Mutating a minibinder against interleukin 34

The target was interleukin 34, a cytokine, from Elasmobranchii (sharks and rays), possibly represented by a single domain. The site was a largely helical, acidic surface that also offered a tyrosine ring and exposed loop backbone.

Target sequence: MLRHSNRVIYFSLLGVLAVVYSQCVHLLELNSELQYGLRVRYLKDYFPVNYAVKVHYEDIYRTINVTRMQKRSFTEKDLKLLWVYINSQVLETVLEVLPQRHPSRAYVEGISTLFTYLRMDMEEMVDDIEDERVEEILYRISDMDEQSKNKSIRPKALFDNCYRVMKQLFHCNWRT

Starting binder, 78 residues: SAKSFLLFLRRVLKRASKRSGMDPELRHAERRRLFLMRKNGASKEELIRSVEAFLRRNAGGAAAADAFDEILAWLRSE

Folding the sequences together gives this model.
């Protein structure tokens, strides 16, 4: 009986646990940064009353959109990938309207950094996209599409969508 | 088929991108551009030129030439 086969199994289980833990580390930090009080403070209170930003139609990614897309056979993998890339674009759009000295700038930049890490985790998944509907959405949000940003939305609403869809799609242990 | 050729070009793009240490976001943007070009009726030649030009700009002339040679070899085997 070979003792090294038991060590291989044990080492493999530790590797799997480490990968699972690391996938949720950034999402748990995001959960902390996206709490209701912080979204109100940084995305409502520091903006003019009724302020809106212009976004692409596809940047408005709500829980109802995800539910409808699930019924249209979008995979969970692709819906998570869209969430990461849509919100990366949303964060860039919000940063474009925040001067360097804006009180919300550092808050939004911090969240943008977390999305950079999430995109790094997903780089191989982008290469494997087979659904052309997903390809078209990614194209339209990337500024390479000649269609203009033509939808108005409040900055807080974008972050509300980000938070709620995260909770719908990802099954991390969301401690309150 | 046009779909099979696009998938092959994407594999060439991925290999050259990784070999050169390119920012993955650059290859993903070109991947999306190729999708749009194919959807708008671009020929195989147009798709090849796009990949070659992209690699020349972002990975260098040697990488672009290697990719072009690989593509021509694939076309002959089909």
């Amino acid at each position: 009986m070979l003792r090294h086969s038991n060590r291989v199994i044990y080492f493999s289980l530790l590797g799997v646990l480490a990968v699972v833990y690391s996938q949720c580390v950034h999402l748990l930090e995001l959960n902390s940064e996206l709490q209701y009080g912080l979204r109100v403070r940084y995305l409502k209170d520091y903006f003019p009353v009724n302020y809106a930003v212009k976004v692409h139609y596809e940047d408005i990614y709500r829980t109802i959109n995800v539910t409808r897309m699930q019924k249209r056979s979008f995979t969970e993998k692709d819906l998570k990938l869209l969430w990461v890339y849509i919100n990366s674009q949303v964060l860039e759009t919000v940063l474009e309207v925040l001067p360097q000295r804006h009180p919300s700038r550092a808050y939004v930049e911090g969240i943008s950094t977390l999305f950079t890490y999430l995109r790094m985790d997903m780089e191989e998944m982008v290469d494997d996209i087979e659904d052309e509907r997903v390809e078209e959405i990614l194209y339209r949000i990337s500024d390479m599409d000649e269609q203009s940003k033509n939808k108005s939305i409040r900055p807080k609403a974008l972050f509300d969508n980000c938070y709620r869809v995260m909770k719908q799609l990802f099954h991390c242990n969301w401690r309150t | 088929s046009a779909k099979s050729f696009l998938l092959f070009l994407r594999r060439v793009l991925k290999r050259a991108s990784k070999r050169s240490g390119m920012d993955p976001e650059l290859r993903h943007a070109e991947r999306r551009r190729l999708f749009l070009m194919r959807k708008n009726g671009a020929s195989k030649e147009e798709l090849i030129r796009s990949v070659e030009a992209f690699l020349r700009r972002n990975a260098g002339g040697a990488a672009a030439a290697d990719a072009f040679d690989e593509i021509l070899a694939w076309l002959r085997s089909e």

Binder helices 1 and 2 faced the site, meeting its carboxylates mainly with lysines and arginines. All structures and binding changes described here were computed, and none was measured. Each candidate was made from, and compared with, the best design so far, called the baseline.

1. The first candidate combined K14→R in helix 1 with H28→I in helix 2. K14 had formed a salt bridge with target E124 and rested on D127, while H28 had contacted target V126 and hydrogen-bonded to D127 and the E123 backbone. In this variant, predicted recognition of the target was poorer, and no reliable binding pose emerged. Arginine keeps the charge, but isoleucine cannot make histidine's hydrogen bonds, a possible cause that the pairing left unproven.

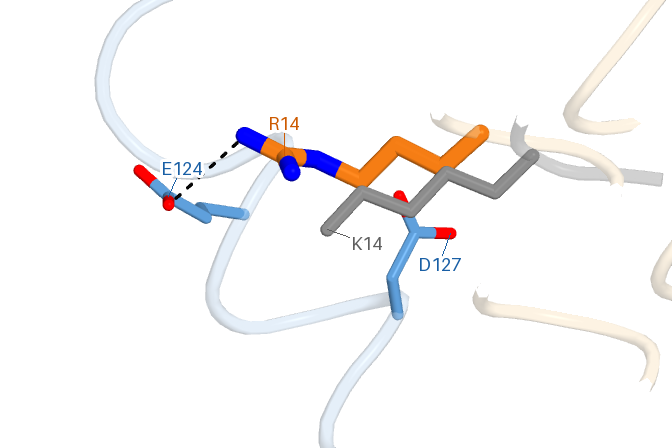
K14→R near target E124 and D127, with the old side chain gray, the new one orange and target residues blue. Only one of the repeated predictions is pictured each time, with dashes for its possible hydrogen bonds; only those that persist from model to model count as bonds in the text.

2. Consider R27→K, which replaced a helix 2 arginine paired with target D127. It greatly worsened predicted binding, leaving the binder's placement uncertain. Since the charge was conserved, the position probably needed arginine's reach or its flat guanidinium group, which can engage both oxygens of a carboxylate.

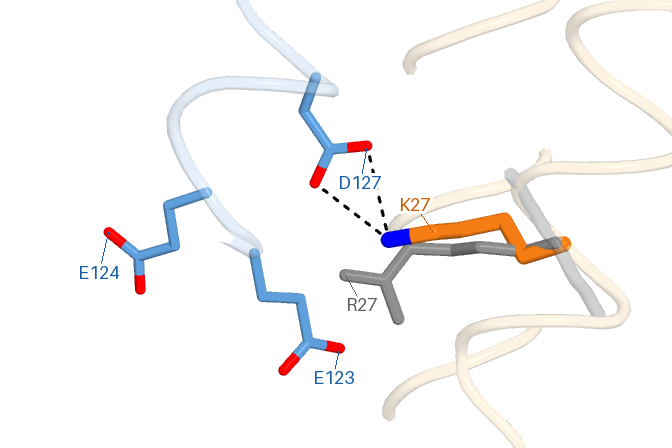
R27→K beside target E123, E124 and D127.

3. H28→A removed the histidine contacting target E123, V126 and D127, and R32→I replaced an arginine lying against target L138 and Y139. With these mutations, modelled binding weakened sharply and no dependable pose was found. Both side chains became shorter and nonpolar, so lost reach or lost hydrogen bonds could have been responsible.

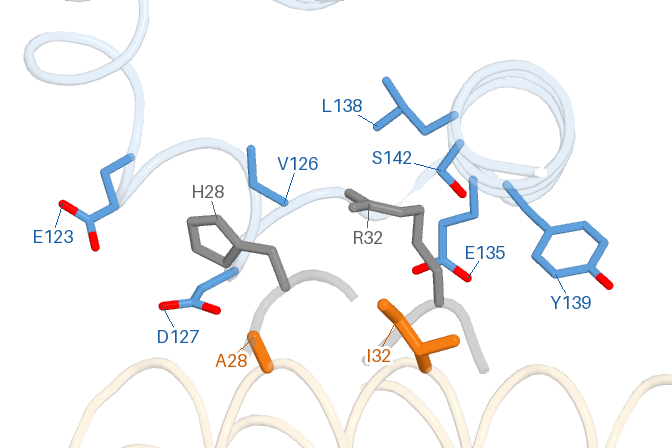
H28→A and R32→I with target E123, V126, D127, L138 and Y139.

4. R33→M and L36→Y altered two helix 2 residues, the first grazing target M144 and the second packed against target Y139. They left the predicted hold on the target much looser, with no trustworthy pose. The contacts did not explain the loss or assign it to either mutation.

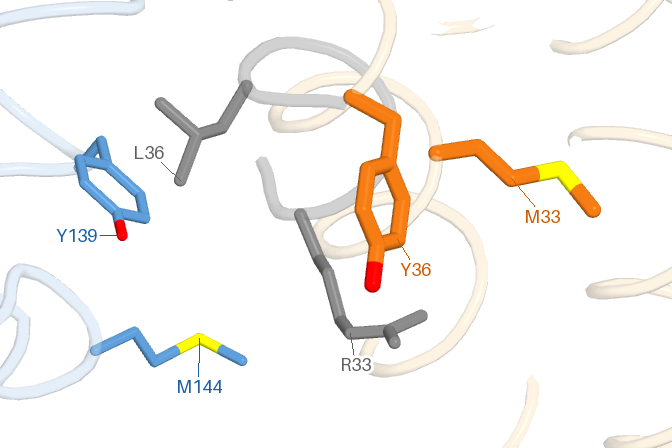
R33→M and L36→Y, laid onto the earlier design's pose, near target Y139 and M144.

5. L36→A alone trimmed the leucine resting on target Y139 to a methyl group. In this variant, computed recognition was far poorer, and the complex could not be modelled with confidence. Position 36 apparently needed enough bulk to reach the tyrosine ring.

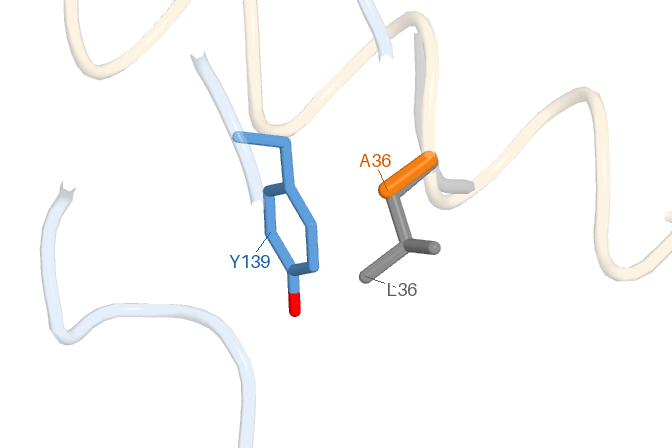
L36→A, laid onto the earlier design's pose, beside target Y139.

6. Next came R38→Y, which replaced a helix 2 arginine salt-bridged to target E132. It improved predicted binding and became the baseline. Y38 only brushed E132, but binder K3 and K39 now formed salt bridges with that glutamate, and binder R27 gained one with target E123. The benefit may have come from this redistribution of charge pairs more than from the ring itself.

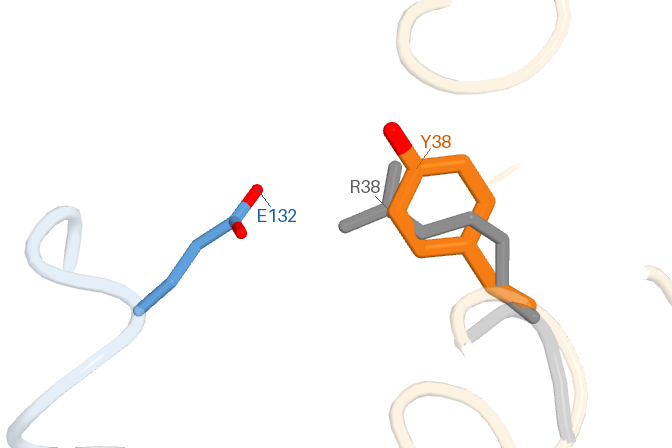
R38→Y beside target E132.

7. F35→W and L36→Y enlarged neighboring residues that had packed on target E132, E135 and E136, and on target Y139, respectively. With the pair, predicted binding improved greatly, and both were carried forward. W35 lay against E135 and E136, Y36 kept the Y139 contact, and binder R27 added packing on target E123. Larger rings plausibly covered the tyrosine and the glutamates' methylene groups better. Because L36→Y had also appeared in candidate 4, its value might have depended on the accompanying mutations.

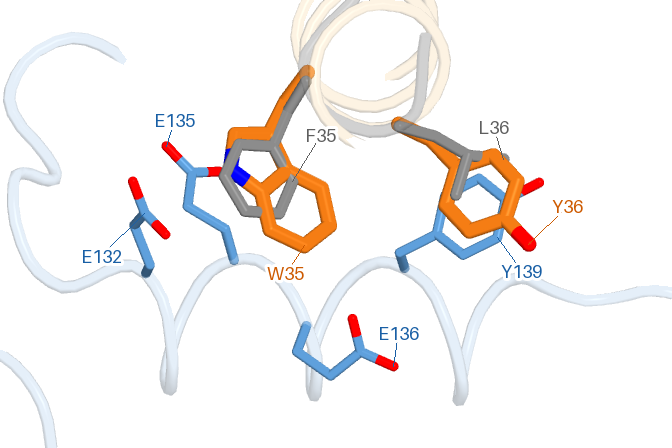
F35→W and L36→Y against target E132, E135, E136 and Y139.

8. In helix 1, L6→Y replaced a leucine with no consistent target contact, and R10→K replaced an arginine paired with target E135. Together they left the modelled hold tighter and entered the baseline. Y6 hydrogen-bonded to E135, while K10 kept the salt bridge and added a hydrogen bond to the target I129 backbone. Binder K3 gave up its salt bridge with target E132 but bonded to the E130 backbone, and binder L7 packed on E130. Closer engagement of this loop probably outweighed the contacts lost, including a salt bridge from binder E25 to target R119.

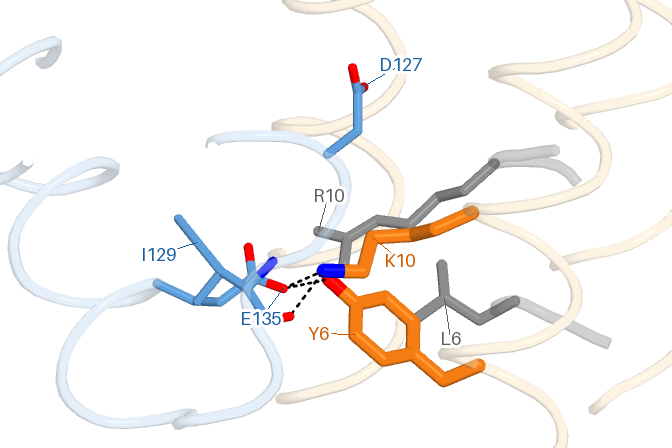
L6→Y and R10→K near target D127, I129 and E135.

9. R27→Y and R32→S removed two arginines, the first now bridging target E123 and D127, the second resting on target Y139. In this variant, predicted recognition was much poorer. Y27 hydrogen-bonded to D127 and packed on it but could form neither salt bridge, and S32 scarcely reached Y139. Losing two positive charges against an acidic surface was a likely cause.

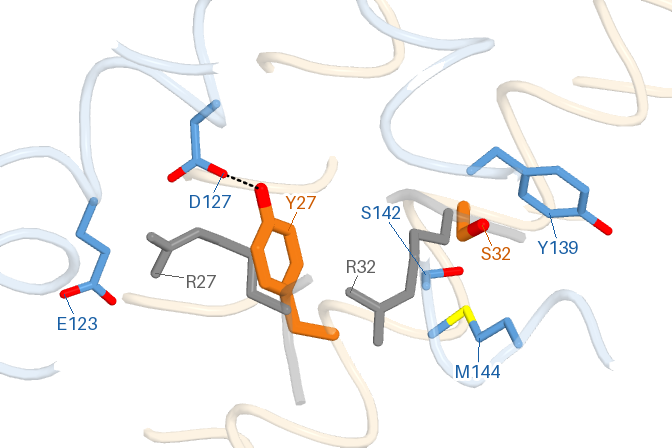
R27→Y and R32→S with target E123, D127 and Y139.

10. Consider R27→Q with R32→L, another replacement of the arginines contacting target E123, D127 and Y139. The pair greatly worsened computed binding. Q27 kept only a hydrogen bond to D127, while L32 packed broadly on target L138, Y139 and M144. Helix 1 lost contacts with target E130, and binder K39 approached the like-charged target R140. Added hydrophobic contact seemingly could not compensate for the missing charges.

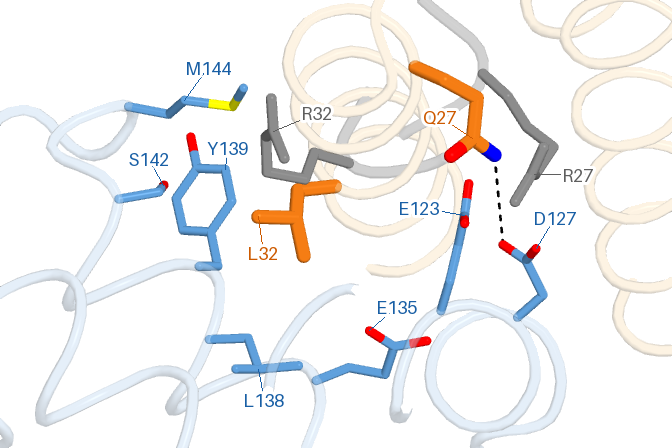
R27→Q and R32→L with target E123, D127, L138, Y139 and M144.

11. K10→G deleted the side chain bonded to target E135 and the I129 backbone, and Y36→F removed the hydroxyl from the ring on target Y139. With both, predicted binding weakened markedly. F36 still packed on Y139, whereas G10 made no lasting contact, and binder K3 and L7 released target E130. Glycine, which also destabilizes helices, was the likelier cause, though it was not tested alone.

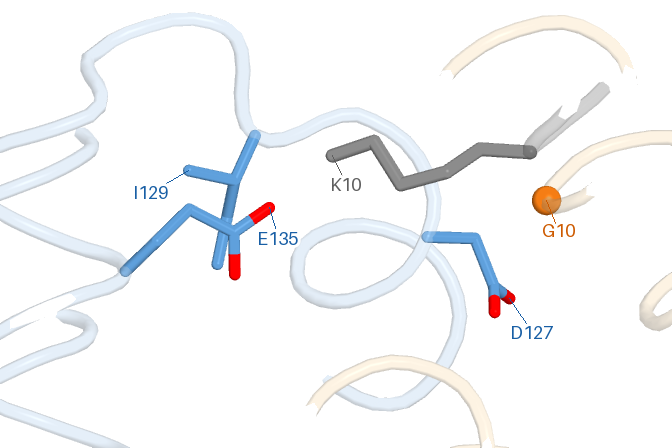
K10→G near target D127, I129 and E135.

12. Y6→L and W35→F restored two starting residues. Y6 had hydrogen-bonded to target E135, and in this baseline W35 had spanned target E132, E135, E136 and Y139, with a hydrogen bond to E136. The reversions left the predicted hold far looser. L6 made no consistent contact, F35 kept only the glutamate packing, and helix 1 lost its bonds to the target loop backbone. Rings able to donate hydrogen bonds appeared to suit this acidic patch.

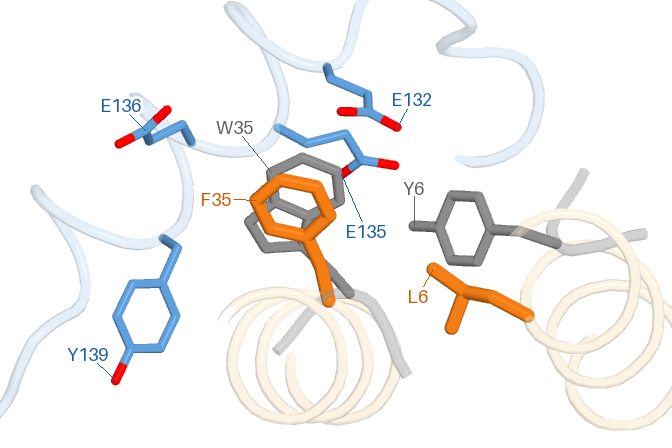
Y6→L and W35→F with target E132, E135, E136 and Y139.

13. K3→E reversed the charge of a residue touching target E132 and the E130 backbone, while Y6→M removed the hydroxyl bonded to target E135. In this variant, modelled recognition was far poorer. Neither new residue held a contact. E3 was probably repelled by the nearby glutamates, and methionine could not replace tyrosine as a donor.

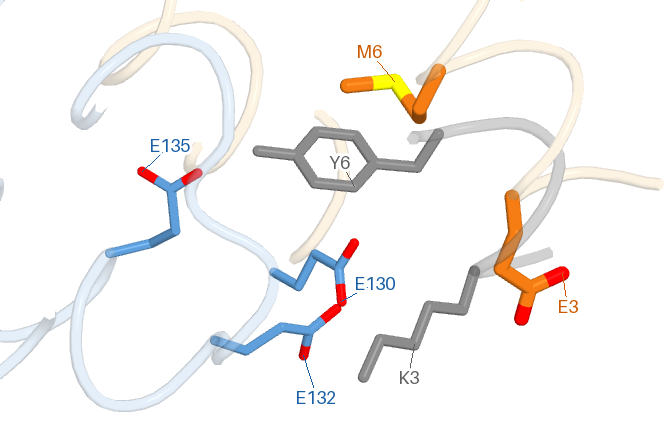
K3→E and Y6→M near target E130, E132 and E135.

14. Next, K3→N and R27→N placed short, neutral amides where K3 had touched target E130 and E132 and R27 had bridged target E123 and D127. They greatly worsened predicted binding, and no reliable pose remained. Reduced charge and reach at both ends of the site offered a plausible explanation.

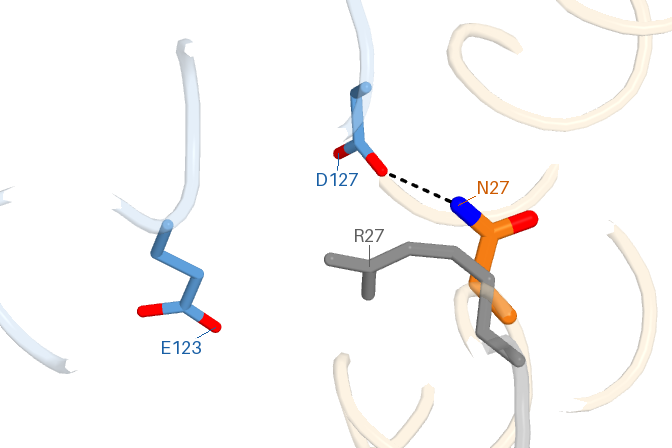
R27→N near target E123 and D127.

15. K14→N and K39→L replaced lysines salt-bridged to target E124 and D128, and to target E136, respectively. With these mutations, computed binding weakened substantially. N14 packed on target D127 and bonded to its backbone, but L39 had no steady partner. Binder K18, R31 and R32 found new salt bridges, which apparently did not offset the lost ones or the loss of helix 1 contacts with target E130.

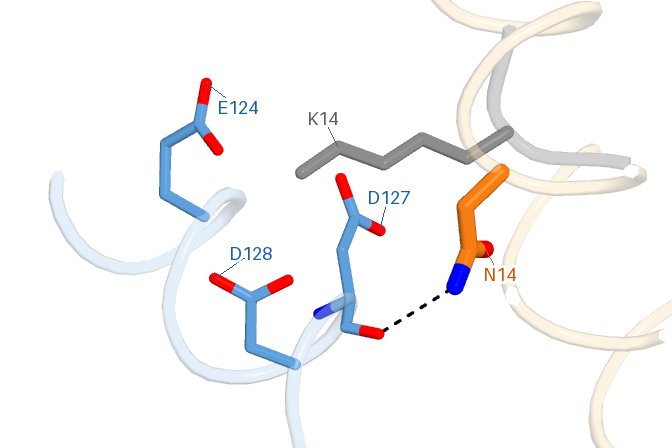
K14→N near target E124, D127 and D128.

16. K18→H replaced a helix 1 lysine that had packed and paired with target E124. It left the predicted hold about as it was, and the baseline was retained. H18 hydrogen-bonded to E124, while binder H28 lost its hydrogen bonds to target E123. A neutral donor may have sufficed because binder K14 still supplied a charge to E124.

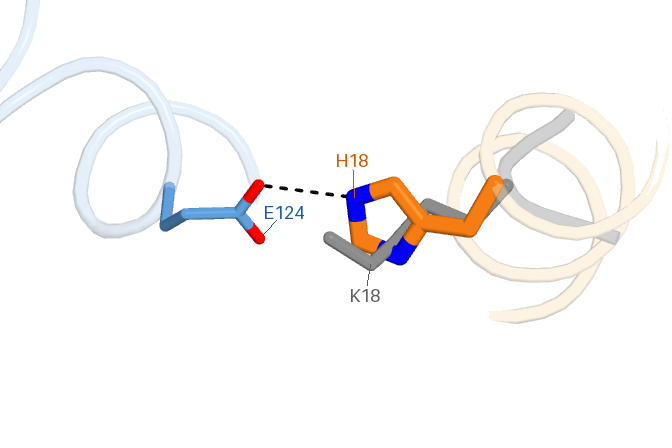
K18→H beside target E124.

The best design was candidate 8, carrying L6→Y, R10→K, F35→W, L36→Y and R38→Y. Its interface was modelled with confidence, and its predicted binding was far better than that of the starting binder.

Final sequence: SAKSFYLFLKRVLKRASKRSGMDPELRHAERRRLWYMYKNGASKEELIRSVEAFLRRNAGGAAAADAFDEILAWLRSE

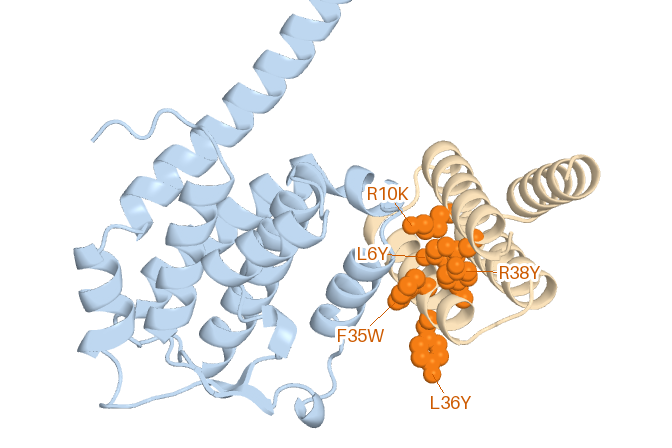
The final complex, with the target pale blue, the binder pale orange and side chains that differ from the start as orange spheres.

Overall, the predictions favored long, positive side chains along the target's acidic surface. The clearest case was binder R27, facing target E123 and D127, where even lysine fell short. Binder K3, K10, K14 and K39 reached other carboxylates or the loop backbone, and R31, never varied, paired with target E135. The predictions also favored aromatic hydrogen-bond donors at binder positions 6, 35 and 38, beside target E132, E135 and E136, and a bulky residue at 36 against target Y139. Position 18 tolerated histidine.

The changes to avoid were shrinking binder position 36 and replacing R27. On the weaker evidence of paired mutations, the predictions also disfavored an acid at 3, glycine at 10, nonpolar replacements for H28, and shorter, neutral residues at 14, 32 and 39.